# Mutations at the interface of a nanobody with ribonuclease VapC

The target was ribonuclease VapC from the Terrabacteria group: MANHAPVAYLDSSALIKLVIPEPESDALRVSLARWDRHAASALVRTEVVRAVVRVDGAARDPARLVVRALTLIAVSDEILDHAAELEPSGLRTLDSVHLASALALGDVLGPFVTYDVRLQDAARAAGLDVVAPG

The starting binder was a nanobody (VHH) of 122 residues: QVQLVESGGGLVQAGGSLRLSCAASGSTISDYIMGWYRQAPGKQRELVAVILFGVSTHYADSVEGRSTISSDNAKNTVYLQLSSLKPEDTAVYYCNALRGGRRPGDGAYDYWGQGTQVTVSS

Backbone model:
């Protein structure tokens, strides 16, 4: 069945705010409720869990539940090769995988949600609709 | 302090359906990962379903295709619709509101209701 609803893509910086209360967390939740589908890279299974556990070990289970509620994009050979070529050359490796994963969604991609300023800049330069509610 | 009150349990014949409700007070459900769990006698409590943002859901394999979790933010209530019920679905069903803390030692903010009994007869 054709899917016409846009997909909100979240990187780890956004996902962490859904697990750990931060000043932007309420606004983020309100904004994300506007989309029916939410996606992230499969990297977040590791990235988000490790990040929240450094704050509080009890956040592990909440983090795993958040990740399970997302559509996860596999880190394919094509995504890895694309990420390697993304501008600017100073973009960190994991950020480039997030950007490539979002770009792989093509026409169904809605907002690209990240609070990392370097990734925001790269995503805007790539033509994405960058969102950081708060 | 979040308080959760479940309702809608009862005795139902195999193949039947039930709709469980979880009314929350003391905080807005959108601040939490809301979920339903169940525990049969002598068994560990197990996940049934979770919902984020009123739209993003995950279901345990044992109930996938036979259950629907949903929320009504205006009523601050989460629902679990169970259908095609089997005797093995017999359990106490619990509503849960879960959120991680911000710093070491805060612990998870983990609130549970008192539970509602679902009994499925053959």
């Amino acid at each position: 069945m054709a899917n016409h609803a846009p997909v909100a893509y979240l990187d780890s910086s956004a996902l962490i705010k859904l697990v750990i209360p931060e000043p932007e967390s309420d606004a983020l939740r309100v904004s994300l409720a506007r989309w029916d589908r939410h996606a992230a890279s499969a990297l977040v299974r590791t990235e988000v869990v490790r990040a929240v556990v450094r704050v509080d070990g009890a956040a592990r289970d909440p983090a795993r539940l958040v990740v399970r509620a997302l559509t996860l994009i596999a880190v394919s050979d094509e995504i890895l090769d694309h990420a390697a070529e993304l501008e600017p050359s100073g973009l960190r490796t994991l950020d480039s995988v997030h950007l490539a994963s979002a770009l792989a969604l093509g026409d169904v991609l809605g907002p690209f949600v990240t609070y990392d300023v370097r990734l925001q800049d790269a995503a805007r330069a790539a033509g994405l609709d960058v969102v950081a509610p708060g | 302090q979040v308080q959760l009150v479940e309702s809608g349990g009862g005795l139902v014949q195999a193949g039947g359906s039930l709709r469980l409700s979880c009314a929350a007070s003391g905080s807005t459900i959108s601040d939490y990962i809301m979920g339903w769990y169940r525990q049969a006698p002598g068994k560990q409590r197990e996940l049934v379903a979770v919902i984020l943002f009123g739209v993003s859901t995950h279901y345990a394999d044992s109930v996938e295709g036979r259950s629907t979790i949903s929320s009504d933010n205006a009523k601050n209530t989460v629902y679990l619709q169970l259908s095609s019920l089997k005797p093995e679905d017999t359990a106490v069903y619990y509503c849960n509101a879960l959120r991680g803390g911000r710093r070491p030692g805060d612990g998870a903010y983990d609130y549970w209701g008192q539970g509602t009994q679902v009994t499925v007869s053959s």

Numbering runs sequentially along each chain and follows no antibody scheme. All structures and binding outcomes were computed predictions, and none was measured.

The site was largely helical. On one side lay target L18, R29, L32 and A33, next to the strand residue H38. The helix running from A58 to A69 formed the other side, and loops carrying P21 and D56 bordered the site.

In the starting model, the binder's CDR1 formed a salt bridge from D31 to target R29 and rested I33 against target P62, L65 and V66. CDR2 spanned both sides of the site, while CDR3 reached target V19, P21 and the stretch from V55 to P62. Each candidate was made from the running best and compared with it.

## CDR1 and CDR2 around target R29

The predicted verdict on F53Q, in CDR2, was essentially unchanged binding. The phenylalanine had lain against target L18, R29, L32, A33 and H38, whereas glutamine only grazed R29. Binder S56 lost its hydrogen bond to target H38, but binder V55 picked up contacts with L32 and H38, including a backbone hydrogen bond to the latter. This neighbor may have compensated for the missing ring. The mutation was not kept.

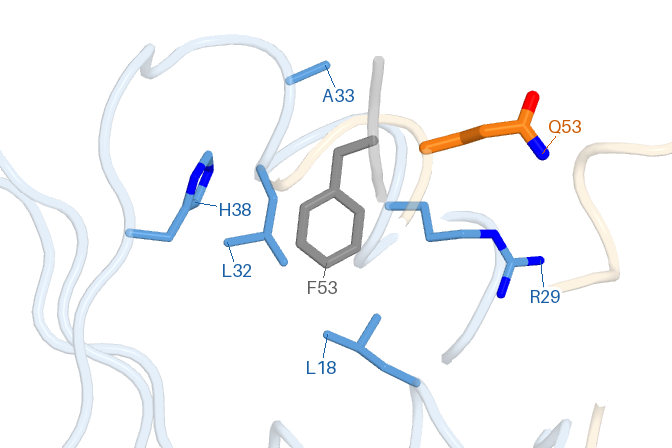
F53Q is shown with the old side chain in gray, the new one in orange, and target L18, R29, L32, A33 and H38 in blue. Throughout, dashed lines are the polar contacts of just the one model drawn; the description keeps to bonds found in a majority of the models.

S30A, in CDR1, was flagged as probably neutral for predicted affinity. Serine and alanine each made only glancing contact with target R29, so the hydroxyl apparently contributed little. The starting design remained the running best.

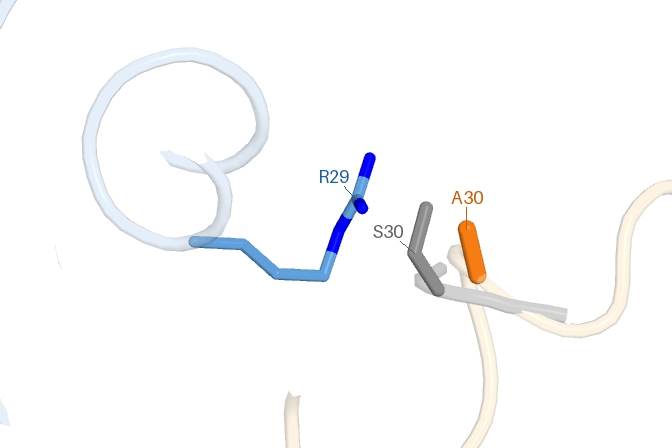
S30A is shown beside target R29.

After F53Y, modelled binding was tentatively unchanged. Tyrosine stayed against target L18 and R29 and formed a hydrogen bond to the L18 backbone, while binder V55 took over the contacts with L32, A33 and H38. Binder D31 no longer sat near the like charge of target D26, but binder G100 lost its backbone hydrogen bond with target V19. These gains and losses may have cancelled, and F53 stayed.

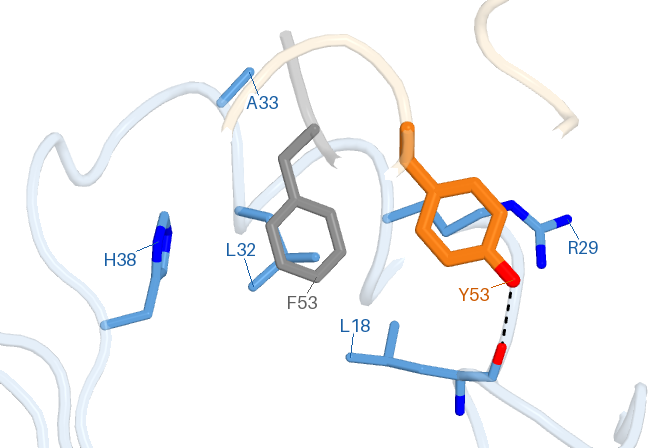
F53Y is shown among target L18, R29, L32, A33 and H38.

## The face of the target's A58–A69 helix and the CDR1 salt bridge

With L98F in CDR3, the binder was expected to hold the target less strongly. Leucine had rested on target P62, but the candidate could not be placed reliably, so its contacts offered no explanation. A larger, rigid ring may have fitted poorly against the helix. Leucine was retained.

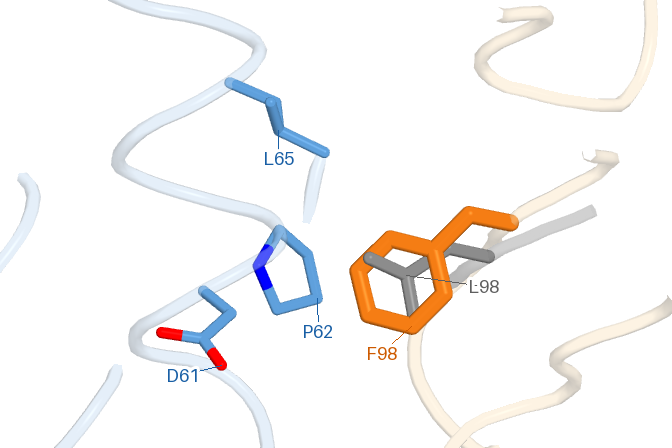
L98F is shown with target D61, P62 and L65.

D31E, in CDR1, maintained predicted affinity. Aspartate had paired with target R29 while lying near the acidic D26, and glutamate carried the same charge on a longer arm. The candidate's pose was uncertain, leaving the fate of the salt bridge unknown. The mutation was set aside.

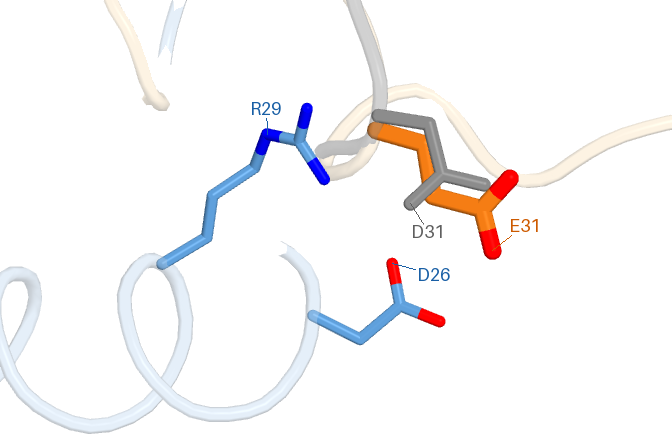
D31E, laid onto the earlier design's pose, is shown with target D26 and R29.

The L52N mutation in CDR2 seemed to hurt predicted binding. Leucine had covered target V66 and A69, and no dependable pose emerged with asparagine. A polar amide would plausibly be a poor partner for these nonpolar side chains, which cannot replace its hydrogen bonds to water. The candidate was dropped.

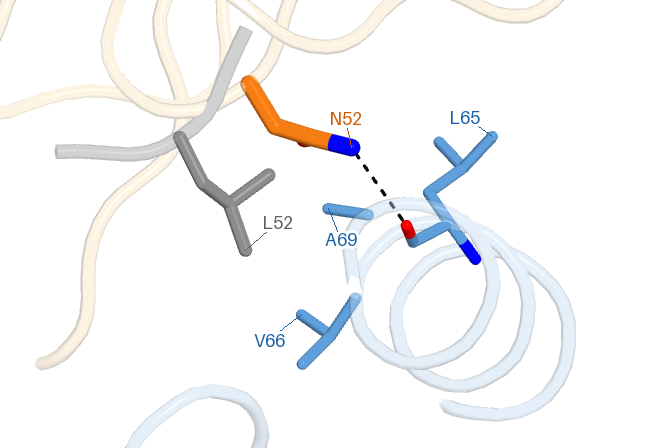
L52N is shown facing target L65, V66 and A69.

For H58Q, further along CDR2, the computed verdict was reduced binding. Histidine had leaned against target R68, and glutamine may have been a poor substitute for its flat ring. The candidate's placement was too uncertain to confirm this, and the running best did not change.

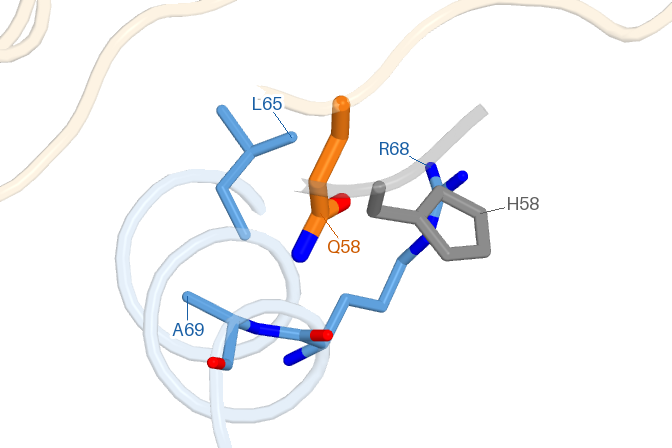
H58Q is shown with target L65, R68 and A69.

L52V was flagged for a gain in predicted affinity and became the running best. Valine preserved the contacts with target V66 and A69, while binder F53 exchanged target A33 for L70. Together with the asparagine result, this suggested a preference for a compact, nonpolar residue at position 52. The shorter side chain may have let CDR2 settle differently, although the contacts alone did not establish the cause.

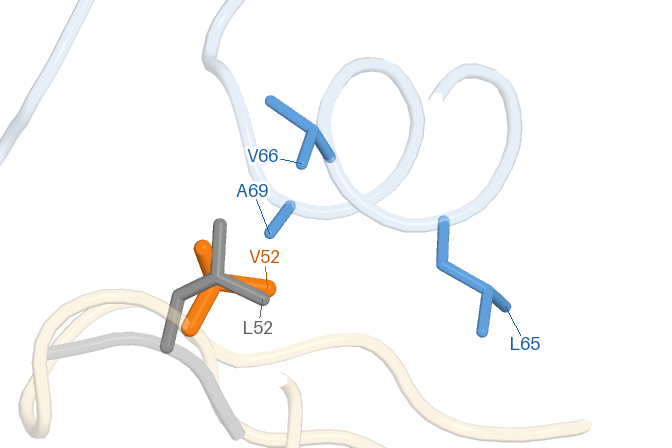
L52V is shown facing target L65, V66 and A69.

## The CDR3 loop and the tip of CDR2

Predicted binding after G105N, in CDR3, appeared unchanged. Glycine had brushed target D56, and asparagine only skimmed target V55 and D56. The added amide seemed to find no firm partner at this edge of the site, and it was not carried forward.

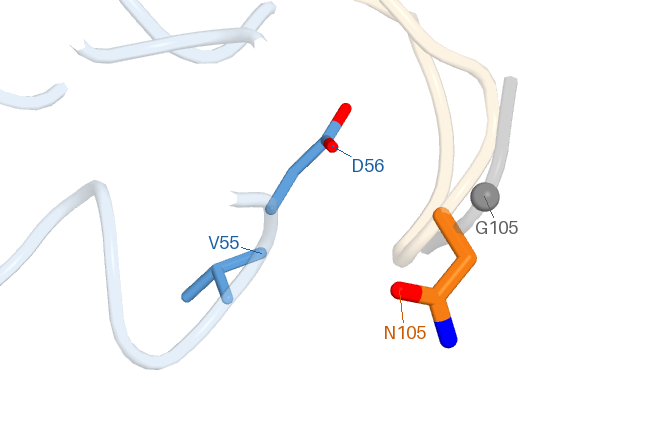
G105N is shown near target V55 and D56.

With F53G, the binder was expected to bind about as strongly as the running best. The ring had by now been touching target L18, L32, H38 and L70, whereas glycine scarcely reached R29 and L32. Binder V55 gained contacts with target L32 and A33, and binder R99 with target P21. As with glutamine and tyrosine, binder V55 took up part of the vacated surface, which may explain why so well connected a residue was replaceable. F53 was again retained.

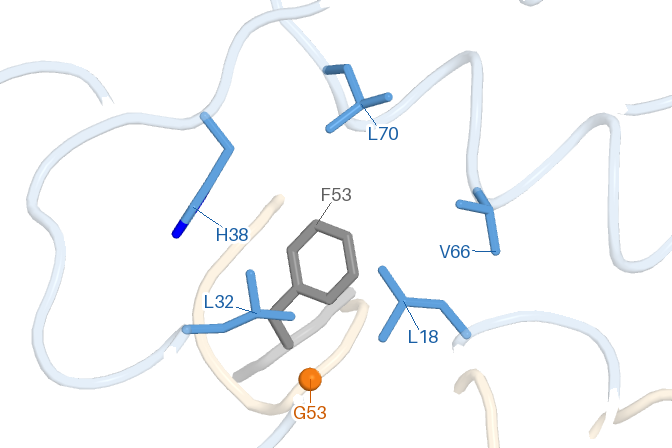
F53G is shown with target L18, L32, H38, V66 and L70.

G107D, in CDR3, left computed affinity about where it was. The glycine backbone had formed a hydrogen bond to target D56, but aspartate made no lasting contact. Binder G100 lost its hydrogen bond with target V19 and binder R102 its packing against P21, while binder V55 gained target A33. The contacts did not explain why these losses were tolerated. The mutation was not adopted.

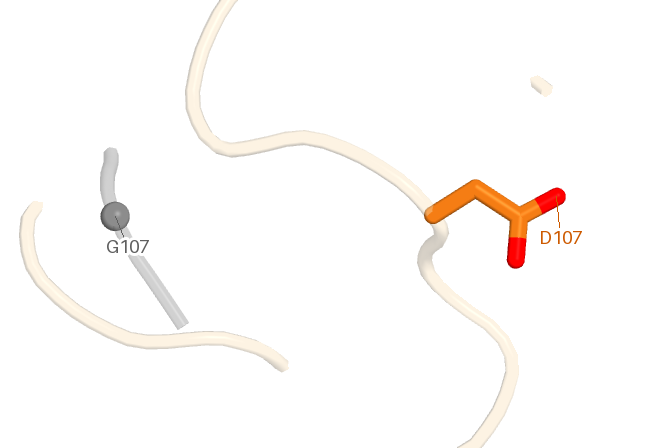
G107D is shown with the old binder laid onto the new pose and no target residue close enough to be drawn.

The G100A mutation, also in CDR3, seemed to help predicted binding greatly, and it joined L52V in the running best. Glycine had shared a backbone hydrogen bond with target V19, whereas alanine lay against target A59. Binder L98 gained a contact with target D61, and binder A108 with target A58. Meanwhile, binder I33 lost target V66, and binder F53 lost L32 and L70. Alanine adds a methyl group and restricts backbone motion, so it may have steadied CDR3 against the start of the helix.

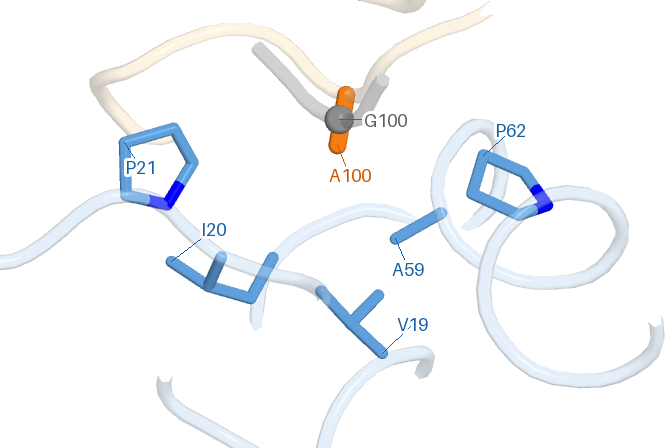
G100A is shown among target V19, I20, P21, A59 and P62.

The verdict on P104V was reduced binding in the prediction. Proline had sat against target V55, while valine made only faint contact with target V55 and D56. Binder A108 lost target A58, although binder I33 recovered V66. The proline ring may have supplied both a contact surface and a useful constraint on the shape of CDR3, and it was kept.

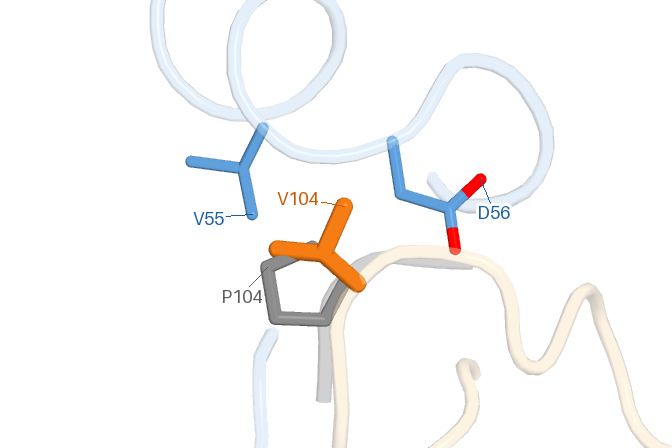
P104V is shown beside target V55 and D56.

## The CDR2 flank and the rim near target V19

S56M, in CDR2, was flagged for a large gain in predicted affinity and was carried forward. Serine had formed a hydrogen bond to target H38 and touched A69, whereas methionine lay against H38 without either interaction. Binder V55 gained target L32, binder H58 gained A69, and the backbone of binder A100 formed a hydrogen bond to target R29. Contacts from binder V52, A100 and R102 to target V66, A59 and P21, respectively, were lost. The flexible, nonpolar side chain may have suited the histidine ring and its hydrophobic surroundings, though the wider rearrangement could also have contributed.

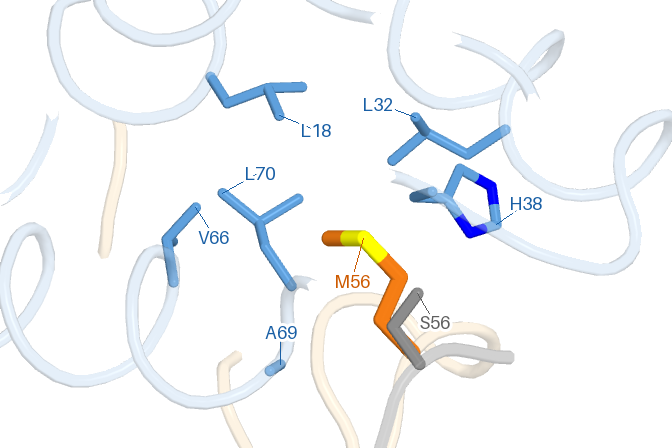
S56M is shown with target L18, L32, H38, V66, A69 and L70.

After G101E, in CDR3, computed binding was provisionally unchanged. In the running best, this glycine had held the backbone hydrogen bond with target V19, while glutamate merely grazed P21. Binder A100 traded its bond to target R29 for contact with A59, and binder Y109 lost its hydrogen bond to target D56 and its contact with A58. In possible compensation, binder V52 regained target V66 and binder R102 bonded to the P21 backbone. Glycine stayed.

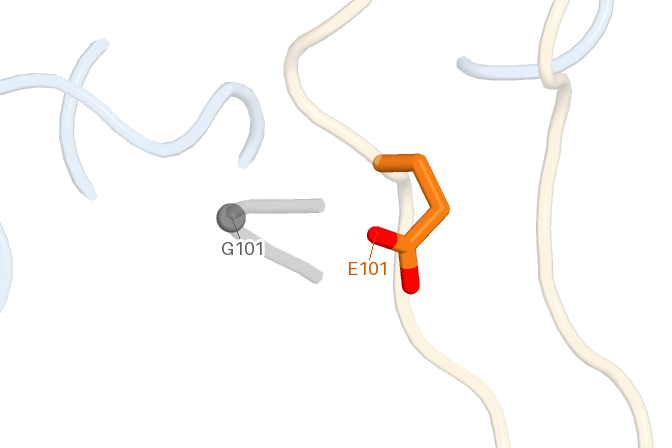
G101E is shown with the old binder laid onto the new pose, without any target residue near enough to draw.

With H58D, the binder was predicted to bind about as strongly as before. Aspartate kept the contacts with target R68 and A69 and replaced histidine's hydrogen bond to the R68 backbone with a salt bridge to that residue. Binder L47 and the backbone of Y59 also engaged R68, while binder A100 lost its bond to target R29. Charge pairing may explain why aspartate was tolerated where glutamine was not, although the two were tried in different backgrounds. Histidine was retained.

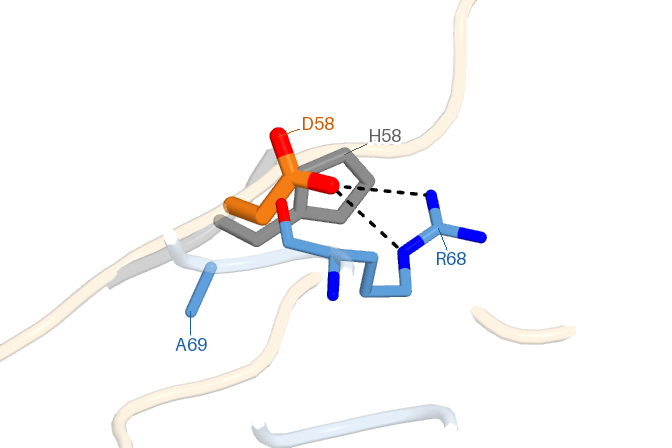
H58D is shown with target R68 and A69.

V55W, in the binder's CDR2, sharply worsened predicted affinity. Tryptophan kept valine's contacts with target L32 and A33 and added H38, while binder M56 gained target A69. The contacts therefore did not explain the loss. The bulky indole may have strained the fit of CDR2 even as it touched more of the target. The candidate was discarded.

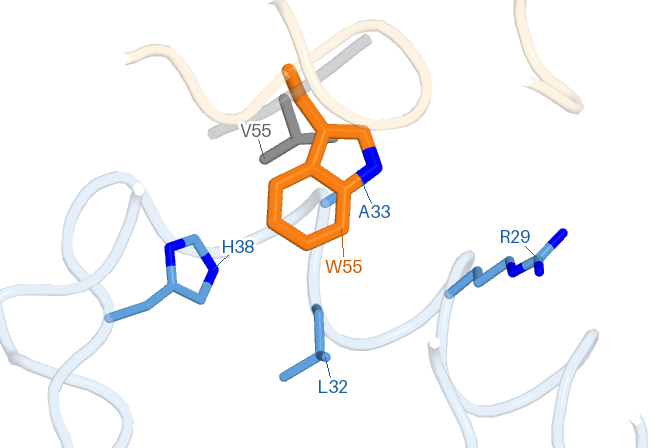
V55W is shown with target R29, L32, A33 and H38.

## The interface as a whole

The best design overall carried L52V+S56M+G100A and was predicted to bind far better than the start, with a confidently modelled interface.

Its sequence was: QVQLVESGGGLVQAGGSLRLSCAASGSTISDYIMGWYRQAPGKQRELVAVIVFGVMTHYADSVEGRSTISSDNAKNTVYLQLSSLKPEDTAVYYCNALRAGRRPGDGAYDYWGQGTQVTVSS

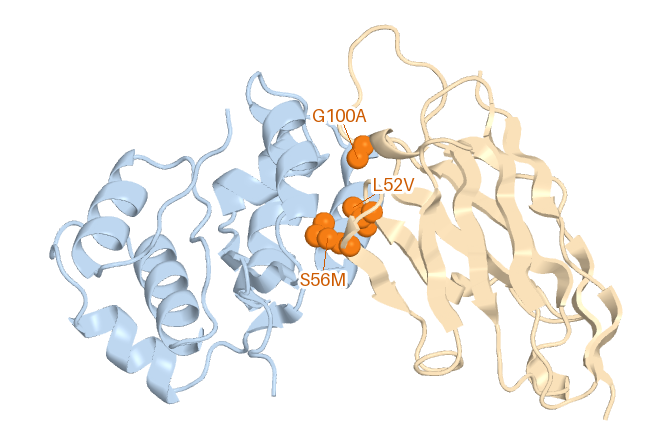
The final complex is shown with the target in pale blue, the binder in pale orange, and the side chains changed by L52V+S56M+G100A as orange spheres.

In CDR2, the predictions favored nonpolar side chains of moderate size: methionine at 56 against target H38, and valine at 55 against target L32 and A33. At 52, valine was preferred to leucine, although it had no steady contact in the final model. Position 58 accepted histidine or aspartate, both of which engaged target R68. Binder F53 lay against target L18 and R29 but was readily replaced. Binder I33 and V50 covered target L65, though their preferences were never tested.

In CDR3, the predictions favored leucine at 98 against target D61 and P62, alanine at 100 and proline at 104. Backbone hydrogen bonds linked binder A100 and G101 to target R29 and V19, suggesting that loop shape mattered alongside side-chain chemistry. Binder R103 met target P21, and Y109 engaged target D56 and A58. The mutations tried at 101, 105 and 107, like those at 30 and 31 in CDR1, brought no predicted benefit.

The predictions disfavored bulky aromatics at binder positions 55 and 98, neutral amides at 52 and 58, and valine in place of P104. Overall, they favored modest nonpolar changes in CDR2 and a more constrained CDR3, while extra contacts alone were a poor guide to improvement.